The target is a DUF4365 domain-containing protein from Mycobacteriales.

Target sequence: MAEAASLPLTDQIGRFGVFYVRSLLAQAGVAHSETSGGEDHLAVDVFVNFPSGACVVQVKAGTKARNKDGSITVPVNEDWKTKWAANALPVYLVYVHLEKAPPPDWIGHENLQTVVHAKALWAQVNHVSGTSVGLPRHNQLTADTFALWAEAFDDPVAWGRAAIA

Starting minibinder: SLSKEELAIIEDLIYRIVDYINNGRVLGFTEKDKALAKANIAEIRSIIKKYPDDKMAQRFAELTDEFLAILNQ

In silico complex, binder last:
């Protein structure tokens, strides 16, 4: 039997996570581009362009169990923290939680619709002080989130208030 | 009124405080992180107190009150 797959599972998970985030950007009509493979001097996967400014996104994905309150804790290394802190643009960490572990179950092909069994949480990470980042459950990444991220460039009070809601 | 440089400083401080608050809500607040966040709030307040009639400075003051309420829970 010929094998079509060539990616290790960890790479497969990472690629799926990036495409999930990019699907939400496409849904929102937000211009973006993906960093080339091996371009890790900025520690980011996606560049996002708004009419009023820009931000960058580091994407992580996995099957990690959520905390009891629905939040996610993501361990981070010092190299990434240093690179994020040096970035002049806002840096968002997005964790794409895959609700079903086996790759064939990530997308369900129903009779009238297709279901993606993923949910993403986000946090801004320019100033991480510890060895982990907490992603609150109310920070779900959806197509509507990008208007909030753009708000940082127009009304920083409104952004700050909404980001801690 | 607030200068362009002062606005940029305040915006960076807001980003730092938001990072501390959101992270603390998930991981628990440490006294060190609370002290860092409160120092950032104090720095914002030292800048905005120079402009008591500036509407944007007043809005920043209100935001810092909201941040402190969370940190003092």
């Amino acid at each position: 039997m010929a094998e079509a797959a060539s990616l290790p599972l960890t790479d497969q998970i990472g690629r799926f996570g990036v495409f999930y985030v990019r699907s939400l950007l496409a849904q929102a009509g937000v211009a973006h581009s993906e960093t080339s493979g091996g371009e890790d001097h900025l520690a980011v996967d996606v560049f996002v362009n708004f009419p009023s400014g820009a931000c960058v996104v580091q994407v992580k994905a996995g099957t990690k169990a959520r905390n009891k309150d629905g939040s996610i804790t993501v361990p981070v290394n010092e190299d990434w923290k240093t690179k994020w802190a040096a970035n002049a643009l806002p840096v968002y960490l997005v964790y794409v939680h895959l609700e079903k572990a086996p790759p064939p179950d990530w997308i369900g092909h129903e009779n009238l619709q297709t279901v993606v069994h993923a949910k993403a949480l986000w946090a801004q990470v320019n100033h991480v002080s510890g060895t982990s980042v907490g992603l609150p459950r109310h920070n779900q990444l959806t197509a509507d989130t990008f208007a909030l991220w753009a708000e940082a460039f127009d009304d920083p009070v409104a952004w700050g208030r909404a980001a801690i809601a | 009124s607030l200068s362009k440089e002062e606005l940029a400083i305040i915006e960076d401080l807001i980003y730092r405080i938001v990072d501390y608050i959101n992270n603390g809500r998930v991981l628990g607040f440490t006294e060190k992180d609370k002290a860092l966040a409160k120092a950032n709030i104090a720095e914002i307040r030292s800048i905005i107190k120079k402009y008591p009639d500036d509407k944007m400075a007043q809005r920043f003051a209100e935001l810092t009150d909201e941040f402190l309420a969370i940190l003092n829970q």

Nothing here was measured; the structures and the effects of mutations are all computed predictions.

The first variant makes R16Q+N23W+E62Q in the starting binder, our initial template. Binder Arg16 rests on target His127, Asn23 hydrogen-bonds to the target's Gly134 backbone, and Glu62 grazes target Arg161. The variant is predicted to lose much of its affinity. No reliable complex emerges; tryptophan may not fit where asparagine did, but the three mutations cannot be separated.

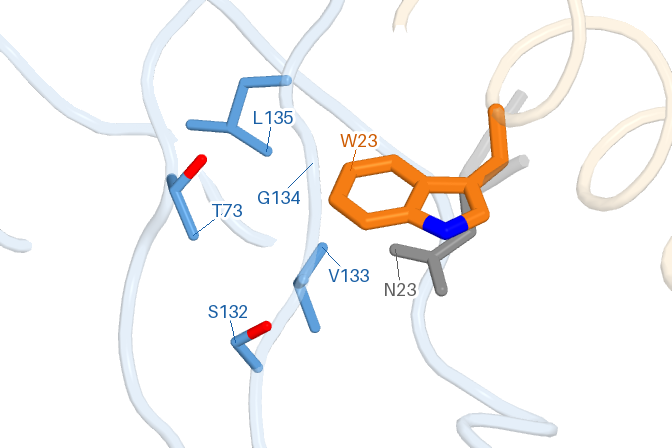
N23W beside target Ser132 and Gly134, with the old side chain gray, the new one orange and target residues blue. Here and below, any dashes link polar atoms that lie close in one sampled model; the discussion ignores those that don't recur across predictions.

I70F alters a residue in the binder's third helix that touches target Ile164. The mutation is predicted to compromise affinity. Phenylalanine still reaches Ile164, but binder Val18 loses that contact and others rearrange, suggesting that the larger ring displaces the first helix.

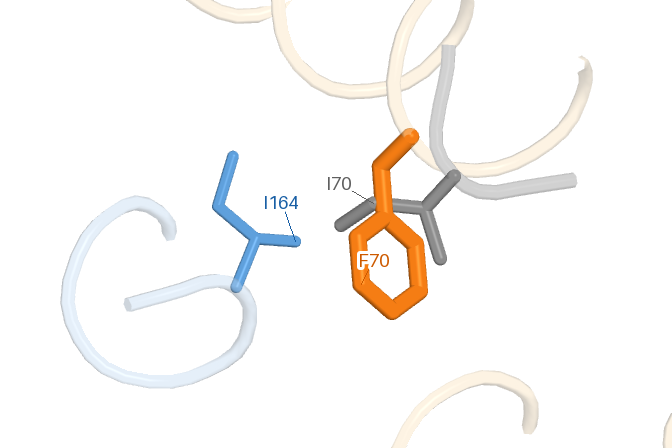
I70F beside target Ile164.

E11R reverses a first-helix charge lying against target Pro156. There is reason to expect binding that is neither stronger nor weaker, so the template stays. Arginine leans on target Ala152 instead, perhaps an even trade.

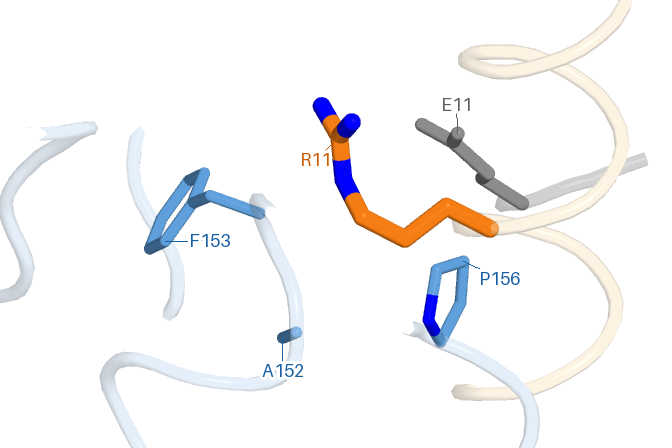
E11R with target Ala152, Phe153 and Pro156.

R16E reverses the charge resting on target His127. Relative to the template, it seems to disfavor the modeled complex. Glutamate touches the same histidine, so the contacts do not explain the loss.

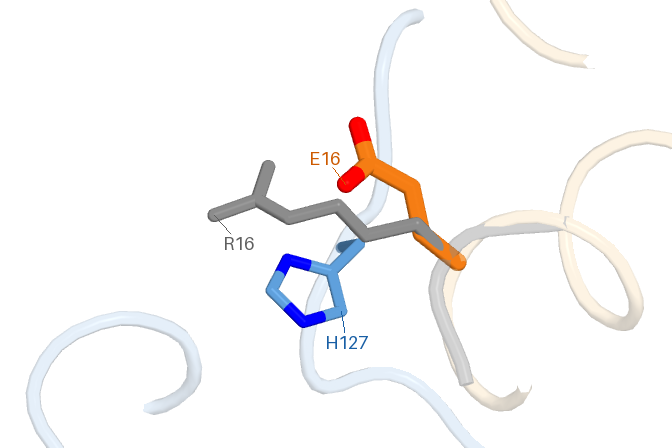
R16E beside target His127.

V18M lengthens a first-helix side chain nestled against target Trp159 and Ile164. As modeled, it appears to impair binding severely. The binder cannot be placed with confidence, possibly because methionine needs more room than this site offers.

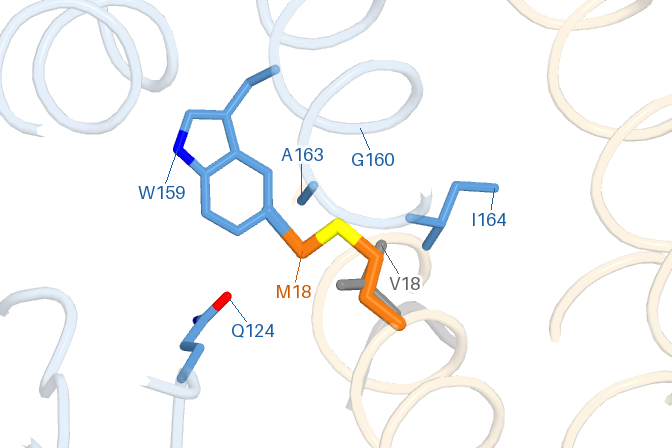
V18M with target Trp159, Ala163 and Ile164.

In E11R+Y15M+S46E, binder Glu11 starts against target Pro156, and Tyr15 against target Gln124, Ala152 and Trp159; Ser46, in the second helix, has no steady contact. This variant is predicted to gain affinity and becomes the template. Arg11 now spans target Ala152, Phe153 and Pro156, while Met15 meets target Pro90, Gln124 and Trp159. Flexible methionine may fit this largely nonpolar patch while making room for arginine. E11R alone was neutral, but neither companion is tested by itself.

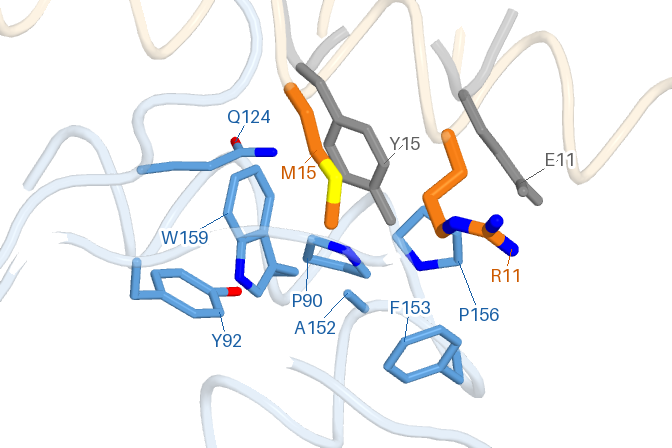
Y15M and E11R with target Pro90, Gln124, Phe153 and Trp159.

R25Y replaces a first-helix arginine that hydrogen-bonds to the backbone of target Ile164. The mutation boosts predicted affinity and is carried forward. Tyrosine only brushes Ile164, leaving the gain unexplained by contacts.

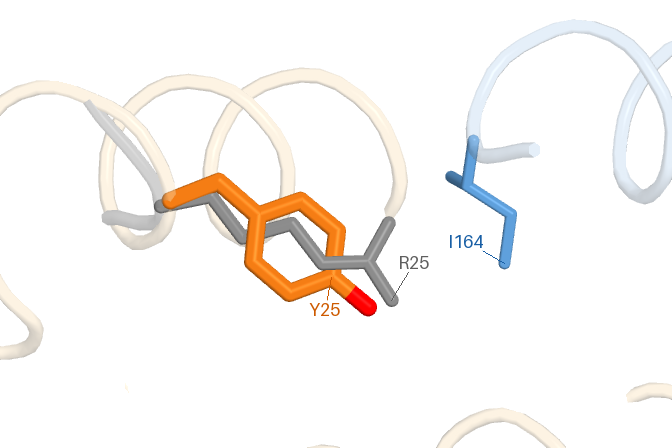
R25Y beside target Ile164.

V18R puts a charge where valine touches target Trp159, Ala163 and Ile164. Binding is expected to be much weaker. Arginine hydrogen-bonds to target Gln124 and the Trp159 backbone, but binder Arg11 and Ile14 lose target Pro156. Together with V18M, this suggests that long side chains fit poorly here, even when they add hydrogen bonds.

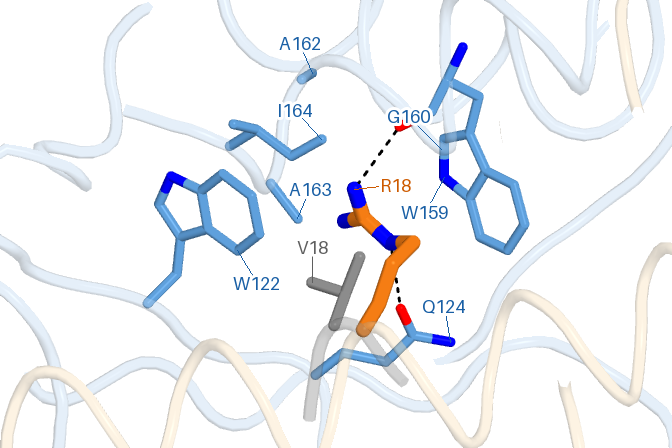
V18R with target Gln124, Trp159 and Ala163.

R11Y+R16W+L63H changes three binder contacts: Arg11 on target Ala152, Phe153 and Pro156, Arg16 hydrogen-bonded to target His127, and Leu63 on target Val157. Compared with the template, it seems to strongly disfavor the computed complex. No dependable arrangement is found; the rings may crowd the interface, though none can be singled out.

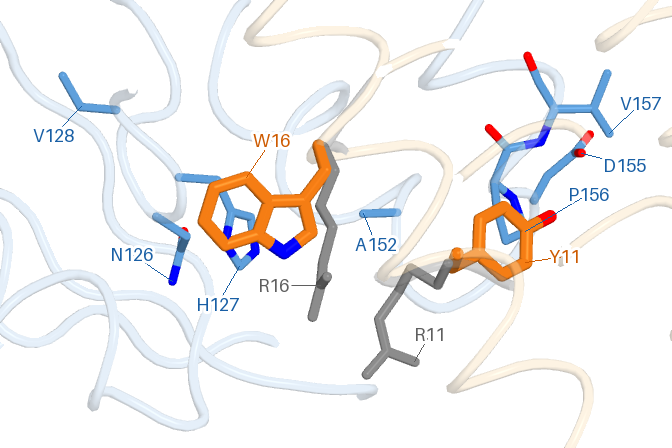
R11Y and R16W laid onto the template's pose, near target His127, Ala152 and Pro156.

Next is N22H+D33K+L63F. Binder Asn22 touches target Pro136 and Ile164 and bonds to the Ala163 backbone, Asp33 hydrogen-bonds to target Ser129, and Leu63 touches target Val157. The modeled combination appears to impair binding greatly. His22 keeps the backbone bond and Phe63 adds contacts with target Gly160 and Arg161, but Lys33 scarcely reaches Ser129. The lost hydrogen bond or the added bulk could be responsible.

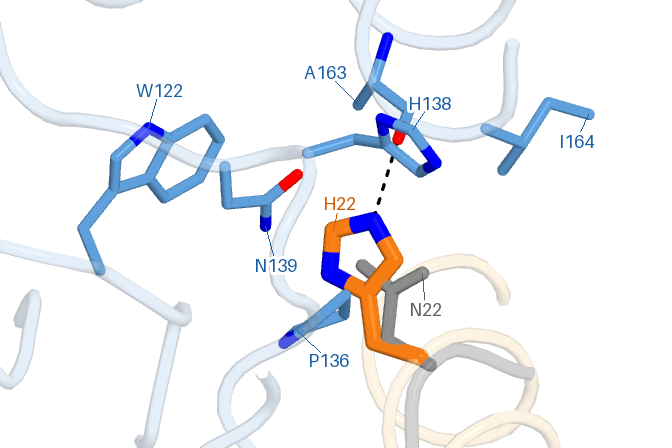
N22H with target Trp122, Pro136 and Ala163.

V26I+E66F+F67L alters binder Val26, on target Ser71, Gly134 and Pro136; Glu66, salt-bridged to target Arg161; and Phe67, on target Ile164. The variant suffers a large predicted loss of affinity. Each replacement keeps its neighbors, but Arg161 loses its salt bridges to binder positions 62 and 66, a plausible contributor.

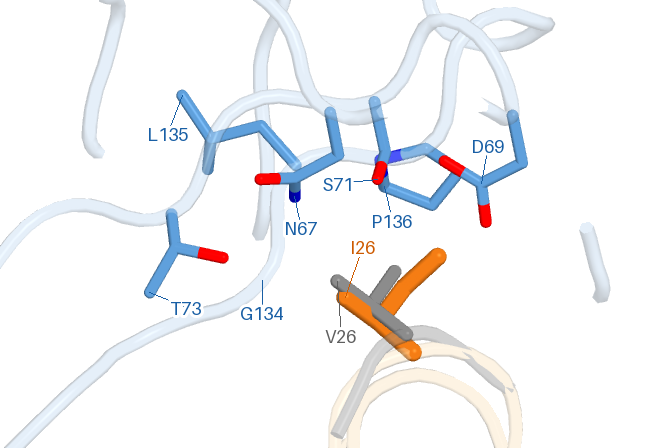
V26I with target Ser71, Gly134 and Pro136.

M15Q+D33H+R59F replaces the methionine on target Pro90, Gln124 and Trp159, the aspartate bonded to target Ser129, and an arginine salt-bridged to target Asp155. These mutations sharply compromise predicted affinity. No trustworthy pose results, perhaps because polar glutamine suits the nonpolar patch poorly while phenylalanine cannot pair with a charge.

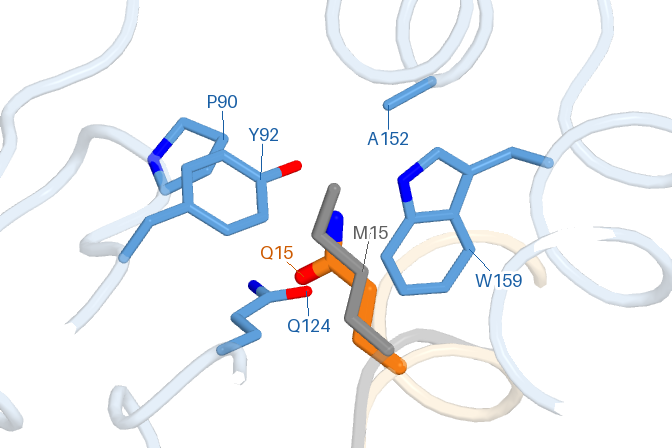
M15Q with target Pro90, Gln124 and Trp159.

F60Y adds a hydroxyl to a third-helix ring lying on target Pro156 and Val157. Binding is expected to be about as strong as before, and the template is unchanged. Tyrosine retains only Val157, which may be enough for an aromatic ring here.

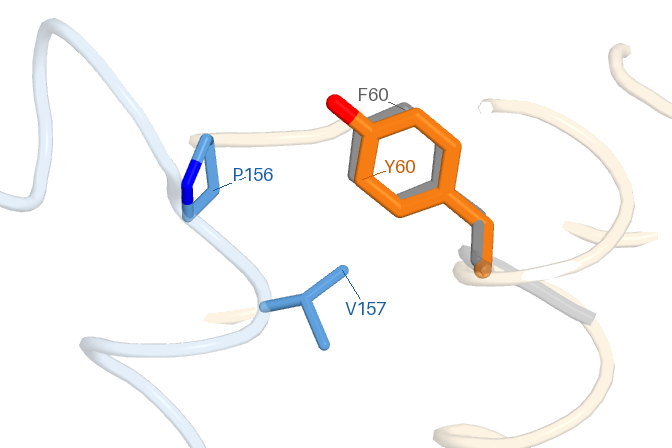
F60Y with target Pro156 and Val157.

N23Q+E62D+E66V changes the asparagine bonded to the target's Gly134 backbone and both glutamates paired with target Arg161. Relative to the template, it is predicted to disfavor complex formation heavily. The binder finds no convincing placement. Valine cannot form a salt bridge, and the other mutations change the reach of polar groups, so any could contribute.

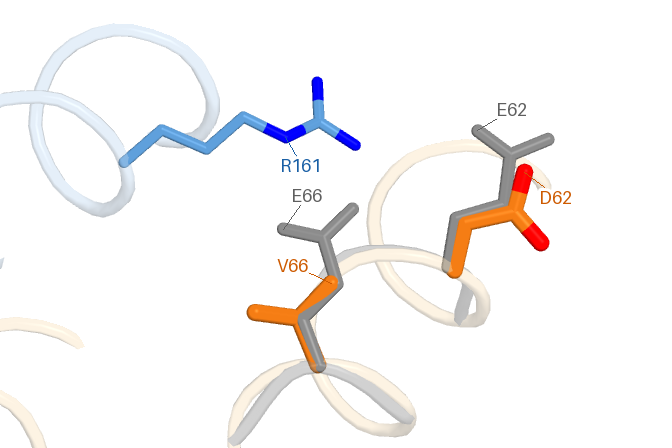
E66V and E62D laid onto the template's pose, beside target Arg161.

R11W+M15Q+E66L replaces the arginine on target Ala152, Phe153 and Pro156, the methionine by target Trp159, and a glutamate paired with target Arg161. In the model, this appears to impair binding severely. The new contacts are uncertain. Both M15Q and removal of Glu66 recur in poorly faring variants, which is suggestive but isolates neither.

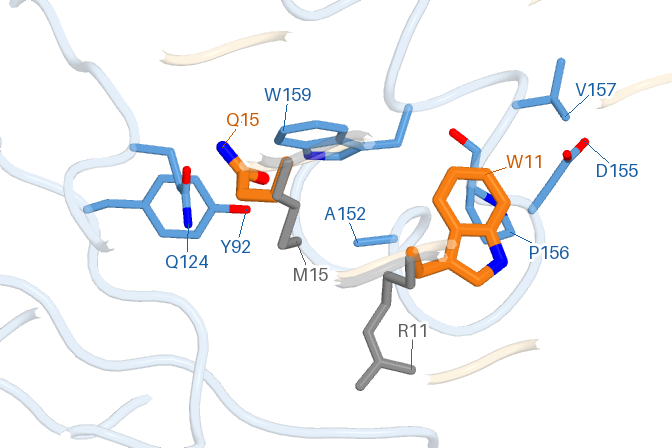
R11W and M15Q laid onto the template's pose, near target Ala152, Pro156 and Trp159.

L63W enlarges the third-helix leucine touching target Val157. The variant is predicted to lose affinity steeply. No reliable complex forms, probably because tryptophan is too bulky; the combinations placing histidine or phenylalanine here also fared badly.

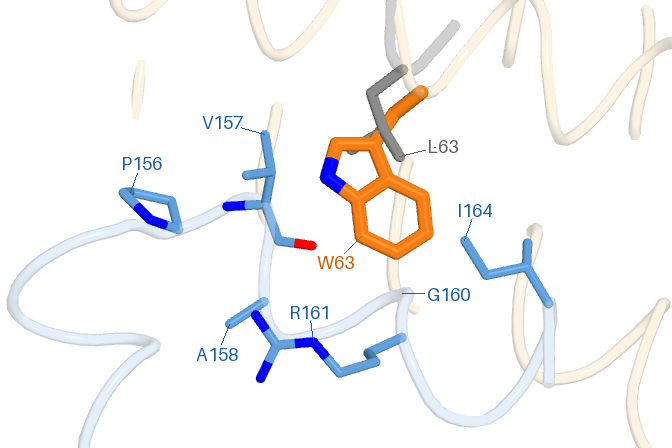
L63W with target Val157, Gly160 and Arg161.

D19G removes a first-helix side chain resting on target Gln124. The mutation greatly boosts predicted affinity and joins the template. Glycine hardly touches Gln124, but binder Val18 gains target Gly160, and binder Asn22 gains a hydrogen bond to target His138. Although glycine usually destabilizes helices, removing aspartate may allow a closer approach or avoid burying a charge.

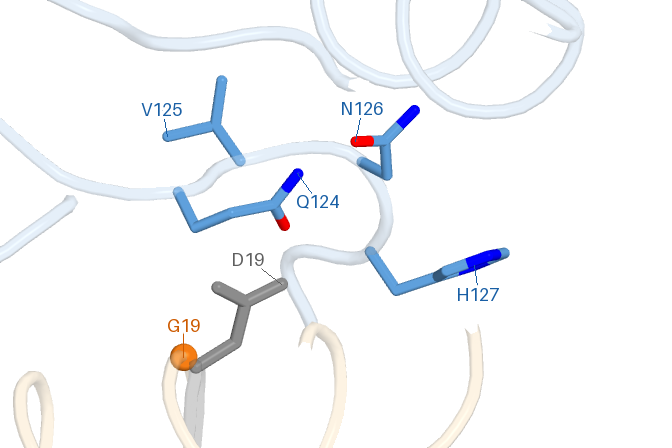
D19G with target Gln124, Asn126 and His127.

N22D puts a charge where asparagine touches target Pro136 and hydrogen-bonds to target His138 and the Ala163 backbone. It seems to leave predicted complex formation unaffected and is not kept. Aspartate bonds to target His138 and Asn139 but gives up the backbone bond, apparently a balanced exchange.

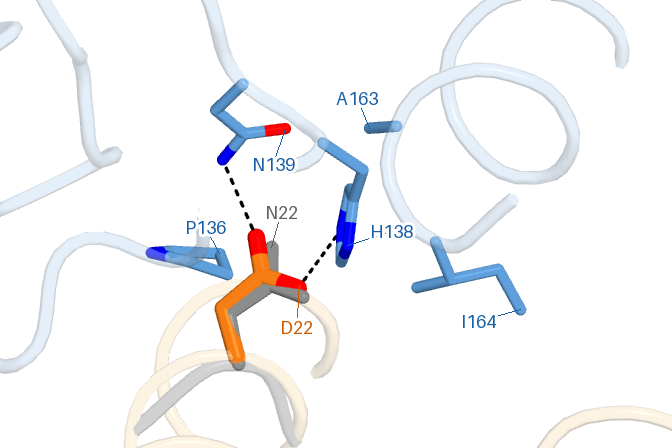
N22D with target His138, Asn139 and Ala163.

The best design overall carries E11R+Y15M+D19G+R25Y+S46E. Its interface is modeled with confidence, and it is predicted to bind far better than the starting minibinder.

Final sequence: SLSKEELAIIRDLIMRIVGYINNGYVLGFTEKDKALAKANIAEIREIIKKYPDDKMAQRFAELTDEFLAILNQ

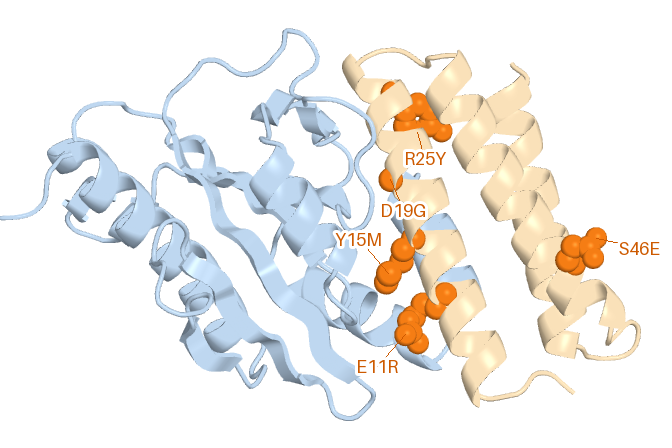
The final complex, with the target pale blue, the binder pale orange and the side chains that differ from the start as orange spheres.

The predictions favor a binder whose first and third helices lay nonpolar side chains of moderate size against target Pro156, Val157, Trp159 and Ile164. On the first helix, that means compact valine at 18 and glycine rather than aspartate at 19. Tyrosine is preferred to arginine at 25, where it ends up against target His138, and Met15 is favored in combination with Arg11 and Glu46. On the third helix, leucine suits position 63, while 60 accepts phenylalanine or tyrosine.

Around this core, the favored binder keeps Arg16 on target His127, asparagine or aspartate at 22 by target His138, Asn23 on target Gly134, and Asp33 on target Ser129. It also pairs Arg59 with target Asp155, and Glu62 and Glu66 with target Arg161. Of these polar positions, only 16 and 22 are tested singly. The predictions argue against long side chains at 18, bulky rings at 63 or 70, glutamate at 16 and, more tentatively, giving up the salt bridges.